Student: The target is the bacterial RutC family protein YjgH: MLDKRTPAAMPTPFAKYSHSVIVPAGTRMLFCSGQLGLGTDGVVPDDVGDQADLCFKAIGLMLADAGMDFADIVRVNAFVTDRAFMAGYMASRDRHMPSPPPASTLMIVSGFTRPEFKVEIEVIAAKRD

The starting antibody Fv, with heavy (HC) and light (LC) chains each numbered sequentially, is: VH: QVQLQQSDAELVKPGASVKISCKASGYDFIFSNMHWVKQKPEQGLEWIGYIMPIFGVTKYNEKFKGKATLTADKSSSTAYMQLNSLTSEDSAVYFCKMSSEDYWGQGTTLTVSS VL: DIVMTQSQKFMSTSLGNRVSVTCKASQNIYRSLAWFQQKPGQSPKTLIYSASKRYSGVPDRFTGSGSGTDFTLTINNVQSEDLAEYFCQQDRIGYQTFGGGTKLEIK

This is the structural model for those sequences.
Amino acid sequence: MLDKRTPAAMPTPFAKYSHSVIVPAGTRMLFCSGQLGLGTDGVVPDDVGDQADLCFKAIGLMLADAGMDFADIVRVNAFVTDRAFMAGYMASRDRHMPSPPPASTLMIVSGFTRPEFKVEIEVIAAKRD
Amino acid sequence: QVQLQQSDAELVKPGASVKISCKASGYDFIFSNMHWVKQKPEQGLEWIGYIMPIFGVTKYNEKFKGKATLTADKSSSTAYMQLNSLTSEDSAVYFCKMSSEDYWGQGTTLTVSS
Amino acid sequence: DIVMTQSQKFMSTSLGNRVSVTCKASQNIYRSLAWFQQKPGQSPKTLIYSASKRYSGVPDRFTGSGSGTDFTLTINNVQSEDLAEYFCQQDRIGYQTFGGGTKLEIK
């Protein structure tokens, strides 16, 4: 079981994340490549939230391939190309994260491989063998 | 705490269809994949497939493609398995099972008899 | 596909004895192996996860060992309530496969 922690001595998280996650010994780990908002039909939606939903669907498929699910996510790293996209990304993230939530990082970056991509998301997961 | 409550035993005729339910409680239903398992007497356990309730995406054991259809209702936290074109080979106990934890439903006995 | 094999279908023993149930995987599953107990008319109950870790509330007399492809469930000091069928399961990859089961009978 992942031990998702929010120490009482720290401020309450201001968004849906835990301050830290302890991964028990004897787990296998899954490191996912960053996902971009490209649908299987080759379409990149204009909305950052829709792109993030596609990223999380791809992540769900990678988790399931490894015998894991969203409850096994240790941390989420996300990158958006504009501060205006933070809210749309966070709304998508919050729809895909269980409680208690994983650790999380969100950064503003200058861009990705194609200009229509607005968000990239990667996760690390762990599950007991 | 975590509970998977399955629907009652079924007695059905060959050629019919049946829909078995699995109601989940004590965890957030959409974030854990739900597996279905068949158990025949003296033949052990056989994996049927899973559903990702958050997306409605399914994966099936090839043996059960066309036989089983997995669905989920997020609002009621209930997973379903429909079995079609029933024969005596479908007579078994069917279990739902969480992916992320080793919790099992109580099982649903299906008897296909003329 | 990963095939799980339990070569013994039936075992018979007396109270207080030690028994060992074996399980073989067709390929390396590291420690991604669980053992279940299923009593007649009941759903399976987890005994062992990660090959050797006892689930909460499982007595010390149940021990799991092995890794890779060869795994063993050992029941020491067999009790009357241990009358059950025992299954192994892998969960290394996105599908689940089970051993054929071993029925333990107590004389």
């Amino acid at each position: 079981m992942l031990d998702k922690r929010t120490p009482a001595a720290m401020p309450t998280p201001f968004a849906k994340y835990s301050h830290s996650v302890i991964v028990p010994a004897g787990t296998r780990m899954l490191f996912c490549s960053g996902q971009l908002g490209l649908g299987t039909d080759g379409v990149v939606p204009d909305d950052v939230g829709d792109q993030a939903d596609l990223c999380f669907k791809a992540i769900g498929l990678m988790l399931a391939d490894a015998g894991m699910d969203f409850a096994d996510i240790v941390r989420v790293n996300a990158f958006v190309t504009d501060r205006a996209f933070m809210a749309g990304y966070m709304a998508s993230r919050d729809r895909h994260m269980p409680s208690p939530p994983p650790a999380s990082t969100l950064m503003i970056v200058s861009g990705f491989t194609r200009p229509e991509f607005k968000v990239e998301i990667e996760v690390i997961a762990a599950k007991r063998d | 705490q975590v509970q998977l409550q399955q629907s009652d035993a079924e007695l059905v005729k060959p050629g019919a269809s049946v829909k078995i339910s699995c109601k989940a409680s004590g965890y957030d239903f959409i974030f854990s994949n739900m597996h279905w398992v068949k158990q025949k007497p003296e033949q052990g356990l056989e994996w049927i497939g899973y559903i990702m309730p958050i997306f409605g995406v399914t994966k099936y054991n090839e043996k059960f493609k066309g036989k089983a259809t997995l669905t989920a209702d997020k609002s009621s936290s209930t997973a379903y398995m429909q079995l079609n074109s029933l024969t005596s080979e479908d007579s078994a106990v069917y279990f739902c099972k969480m992916s992320s934890e080793d919790y099992w439903g109580q099982g649903t006995t299906l008897t296909v008899s003329s | 596909d990963i095939v799980m094999t339990q070569s013994q279908k039936f075992m018979s023993t007396s109270l207080g004895n030690r028994v060992s149930v074996t399980c073989k995987a067709s390929q390396n599953i590291y420690r991604s192996l669980a053992w279940f107990q299923q009593k007649p008319g009941q759903s399976p109950k987890t005994l062992i996860y990660s090959a050797s870790k006892r689930y909460s509330g499982v007595p010390d007399r149940f021990t799991g060992s092995g890794s890779g492809t060869d795994f063993t469930l050992t029941i020491n000091n067999v009790q009357s309530e241990d009358l059950a069928e025992y299954f192994c399961q892998q969960d290394r990859i996105g599908y689940q496969t089970f051993g054929g089961g071993t029925k333990l009978e107590i004389k």

Tutor: All structures and binding effects here are computed predictions, not laboratory measurements.

Student: What does HC F31K, in CDR-H1, do?

Tutor: Predicted affinity is lower, so the starting design stays. HC Phe31 rests against target Phe70, Arg95, His96, Met97 and Pro98. Lysine adds a hydrogen bond to the Met97 backbone but loses Arg95 and Pro98. This largely nonpolar patch probably suits a hydrophobic side chain better than a charged one.

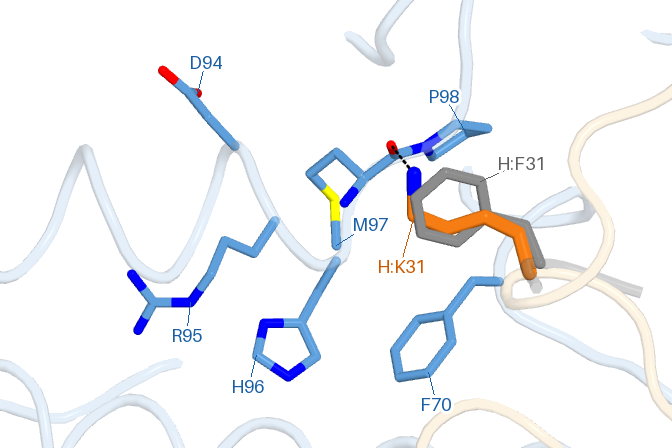
HC F31K is shown with the old side chain gray, the new one orange, and target residues, including Phe70, His96 and Met97, blue. In every panel, a dashed line is a polar contact in that particular model; a bond that most other predictions lack is treated as absent in the text.

Student: How about HC F55I/S100A, in CDR-H2 and CDR-H3?

Tutor: This variant also has lower predicted affinity and is dropped. HC Ile55 keeps target Lys57 and Phe70 and adds Gly60, but misses His96, which the ring reached. HC Ala100 gives up serine's faint contact with target Asp69, Ala71 and Asp72, and HC Ser99 loses its backbone hydrogen bond to target Lys127. Either substitution could be responsible.

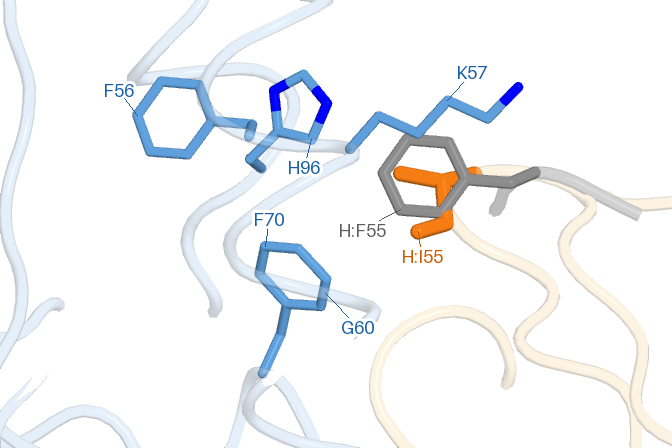
HC F55I is shown beside target Lys57, Gly60, Phe70 and His96.

Student: What happens with LC D91K, in CDR-L3?

Tutor: Predicted affinity is higher, making this the running best. The backbone hydrogen bond to target Arg28 persists, while a salt bridge with target Lys127 gives way to neighboring positive charges. That looks costly, but both the new lysine and LC Tyr49 now lie against target Asp129. Reaching this acidic residue may outweigh the repulsion.

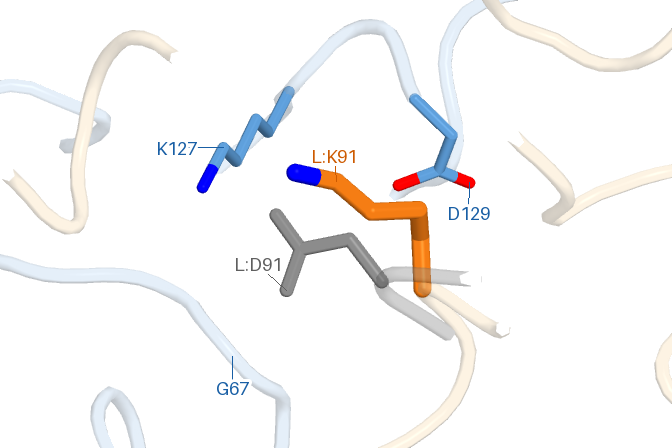
LC D91K is shown with target Gly67, Lys127 and Asp129.

Student: Building on that, what about HC S32K/N33Q in CDR-H1?

Tutor: The pair lowers predicted affinity and is not kept. HC Lys32 turns a hydrogen bond with target Asp69 into a salt bridge, and HC Gln33 engages target Ala64 and the Met68 backbone, where asparagine only grazed. However, HC Ser99 and Ser100 lose their backbone hydrogen bonds to target Lys127 and Asp69. The longer side chains may unsettle CDR-H3.

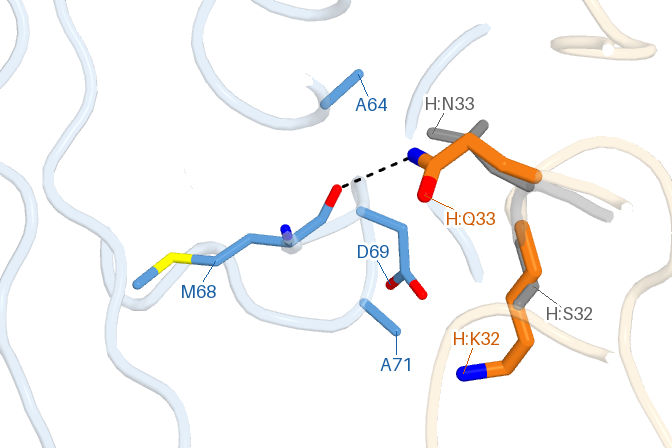
HC S32K/N33Q is shown near target Ala64, Met68, Asp69 and Ala71.

Student: And HC N33F alone?

Tutor: It comes out lower in predicted affinity than the running best. The ring replaces light contact with broad packing across target Gly60, Leu63, Ala64, Met68, Asp69 and Phe70, while LC Ser32 and Tyr49 stop packing against target Asp129. Extra bulk here may shift the fit at the light chain's expense.

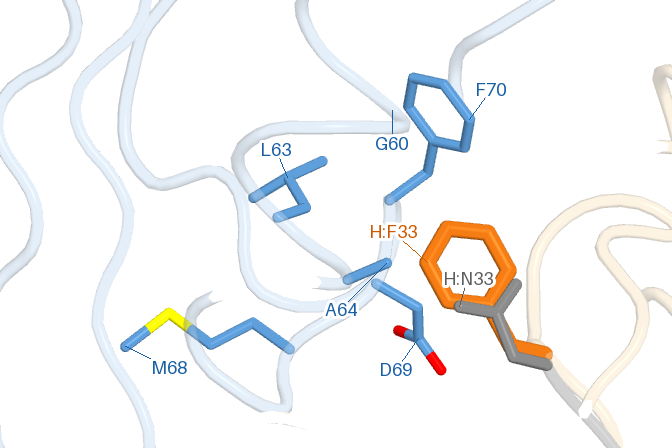
HC N33F is shown among target Gly60, Leu63, Ala64, Met68, Asp69 and Phe70.

Student: How does LC G94R, in CDR-L3, fare?

Tutor: Predicted affinity is far lower. Arginine retains glycine's backbone-to-backbone hydrogen bond with target Asp65 and adds a salt bridge to it, though HC Ser100 loses its bond to target Asp69. These contacts hardly explain so large a drop. Perhaps the loop needs glycine's small size or conformational freedom.

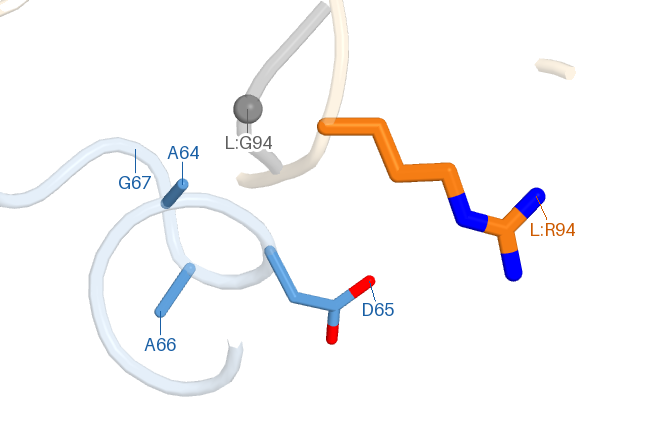
LC G94R is shown beside target Ala64, Asp65, Ala66 and Gly67.

Student: In the same loop, what about LC K91R/R92S?

Tutor: Predicted affinity is about unchanged, so the running best stands. LC Arg91 still lies against target Asp129 and adds a hydrogen bond to its backbone. LC Ser92 removes a positive charge near target Arg28 and only brushes Arg28 and Ala66. Both look helpful, yet together they bring no clear gain.

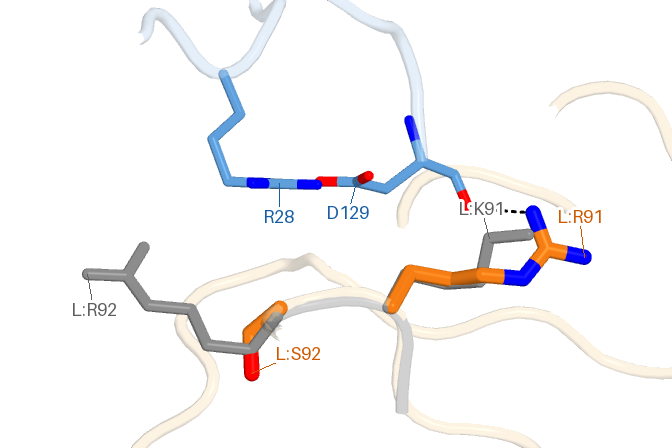
LC K91R/R92S is shown with target Arg28 and Asp129.

Student: Back in CDR-H1, what does HC F31V give?

Tutor: Much the same predicted affinity, and phenylalanine stays. Valine holds target Phe70, His96 and Pro98 but not Arg95 or Met97. HC Asp28 gains a hydrogen bond to the target Ser99 backbone, while HC Ser32 and Ser100 lose theirs to target Asp69. Taken with the lysine result, this suggests that nonpolar character matters more here than a ring.

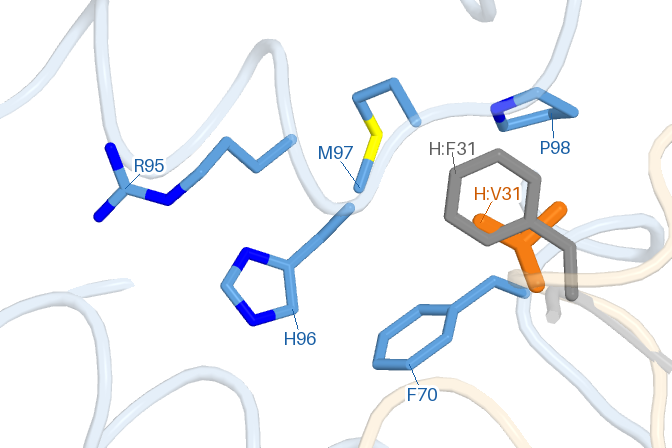
HC F31V is shown against target Phe70, Arg95, His96, Met97 and Pro98.

Student: And LC R92Y?

Tutor: Predicted affinity hardly moves, and arginine is retained. Tyrosine removes the like-charge pairing with target Arg28 and makes only glancing contact with Arg28 and Ala66, while LC Ser32 gains a hydrogen bond to that arginine. As the serine variant also suggested, the repulsion seems to cost little.

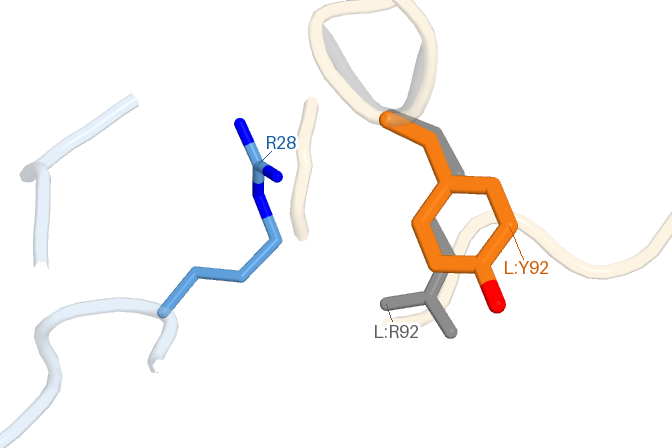
LC R92Y is shown next to target Arg28.

Student: What about the framework substitution LC Y49M?

Tutor: It is level with the running best in predicted affinity and is not adopted. Methionine keeps tyrosine's packing against target Arg128 and Asp129 but loses the hydrogen bond to Arg128, which now also has the positive LC Lys53 nearby. That bond appears dispensable.

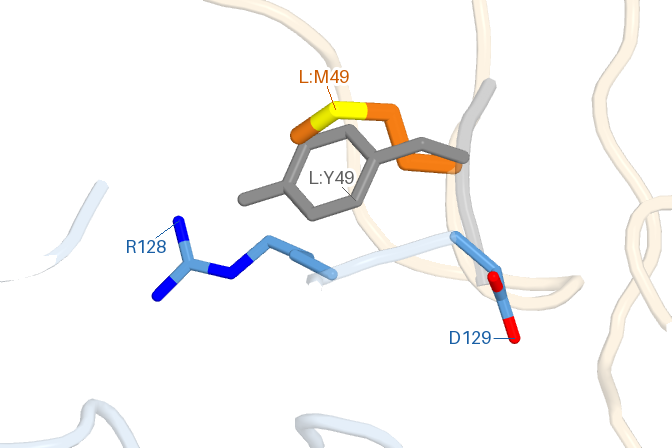
LC Y49M is shown with target Arg128 and Asp129.

Student: And a polar residue there, LC Y49Q?

Tutor: Again predicted affinity is similar, so tyrosine remains. Glutamine also rests on target Arg128 and Asp129 without the hydrogen bond. Reaching these residues may matter more than the side chain's exact chemistry.

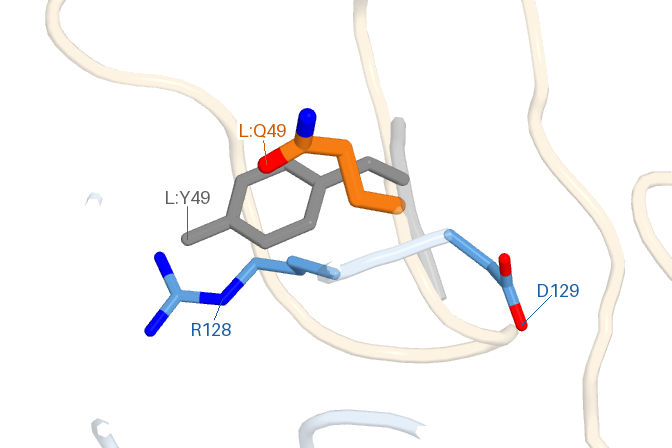
LC Y49Q is shown beside target Arg128 and Asp129.

Student: What does HC V57P do in CDR-H2?

Tutor: It gives far lower predicted affinity. Valine only skims target Lys57 and Leu61, proline skims just Lys57, and HC Phe55 picks up target Phe56. Such small contact changes don't account for the loss. Proline restricts the backbone and lacks an amide hydrogen, so it may strain the loop.

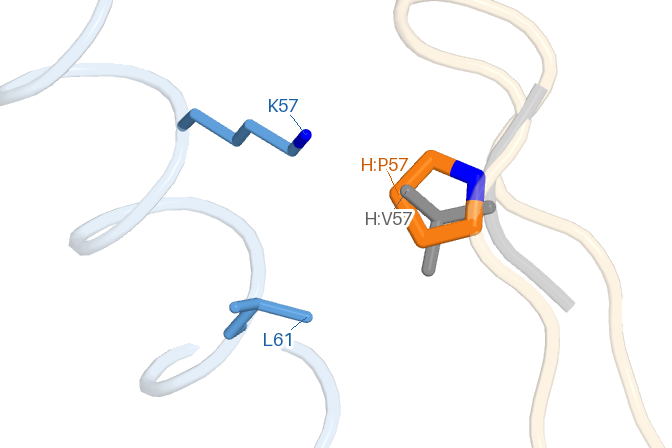
HC V57P is shown near target Lys57 and Leu61.

Student: How about changing both chains, with HC Y50R/LC Y49N?

Tutor: Against the running best, predicted affinity is much lower. In CDR-H2, HC Tyr50 sits against target Ala64, which arginine scarcely contacts. LC Asn49 keeps target Asp129 but loses Arg128. Since LC position 49 tolerated other substitutions, a charge facing the nonpolar alanine is a plausible cause, but asparagine may also be too short. This variant cannot separate the two.

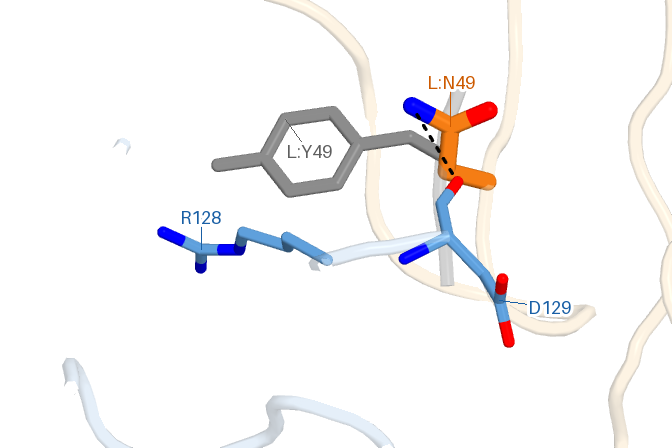
LC Y49N is shown with target Arg128 and Asp129.

Student: What comes of HC S99N/S100H, in CDR-H3?

Tutor: Higher predicted affinity makes this the running best. The serines' backbone hydrogen bonds to target Lys127 and Asp69 survive. HC Asn99 adds hydrogen bonds to target Asp69 and the Gly67 backbone, while HC His100 settles against target Ala71 and Asp72 and hydrogen-bonds to the latter. HC Phe31 also gains a backbone bond with target Ala71. Donors with longer reach probably suit this acidic stretch, though neither substitution can be credited alone.

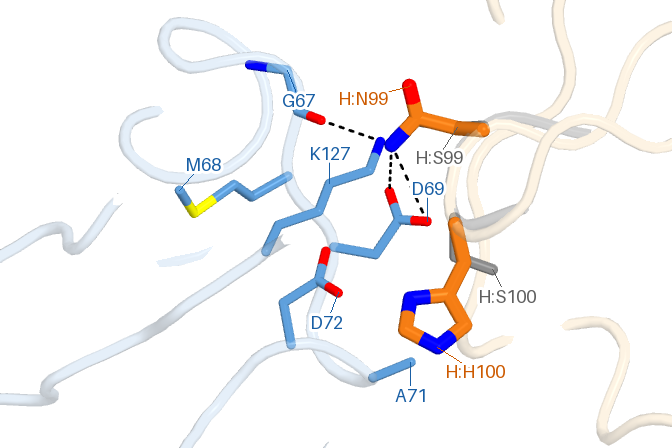
HC S99N/S100H is shown with target Gly67, Asp69, Ala71, Asp72 and Lys127.

Student: On that background, what does LC K53T in CDR-L2 do?

Tutor: Predicted affinity is essentially the same, so lysine stays. Its hydrogen bond to the target Ala25 backbone disappears, and threonine finds no lasting contact, which suggests that the bond contributes little.

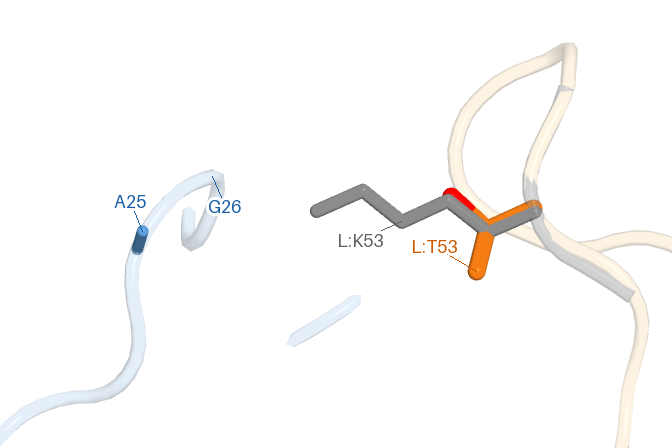
LC K53T is shown near target Ala25 and Gly26.

Student: Which design is best overall?

Tutor: The one carrying LC D91K and HC S99N/S100H. Its predicted affinity is far higher than the starting design's, and its interface is modelled with confidence. Its sequence is: VH: QVQLQQSDAELVKPGASVKISCKASGYDFIFSNMHWVKQKPEQGLEWIGYIMPIFGVTKYNEKFKGKATLTADKSSSTAYMQLNSLTSEDSAVYFCKMNHEDYWGQGTTLTVSS VL: DIVMTQSQKFMSTSLGNRVSVTCKASQNIYRSLAWFQQKPGQSPKTLIYSASKRYSGVPDRFTGSGSGTDFTLTINNVQSEDLAEYFCQQKRIGYQTFGGGTKLEIK

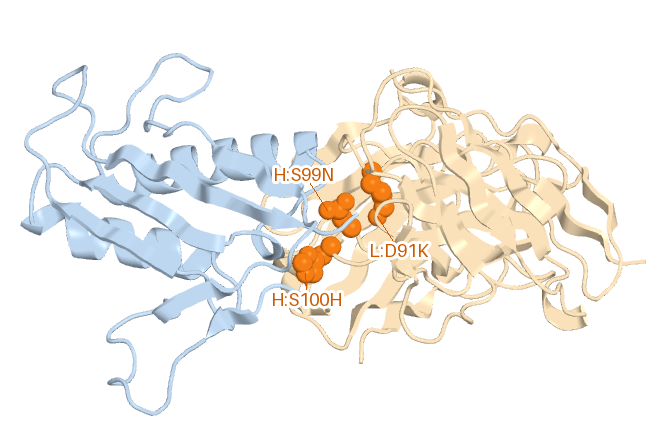
The final complex is shown with the target pale blue, the binder pale orange, and the side chains of LC D91K and HC S99N/S100H as orange spheres.

Student: So what does this target want from a binder?

Tutor: The predictions favor hydrophobic side chains at HC 31, 54 and 55 over target Phe70 and His96, with HC Tyr50 and Met52 against target Ala64 and Gly60 on the neighboring helix. For acidic target Asp69 and Asp72, they favor hydrogen-bonding partners: compact HC Ser32 and Asn33, and HC Asn99 with His100. On the light chain, they favor a positive residue at LC 91 beside target Asp129, and glycine at LC 94 against the target Asp65 backbone. LC 53 and 92 look tolerant, as does LC 49 when it still reaches target Arg128.

They argue against lysine at HC 31, bulk at HC 33, proline at HC 57, arginine at LC 94 and, less certainly, replacing the rings at HC 50 and 55. An added salt bridge or broader packing can accompany lower predicted affinity, so weigh each new contact against what is lost elsewhere.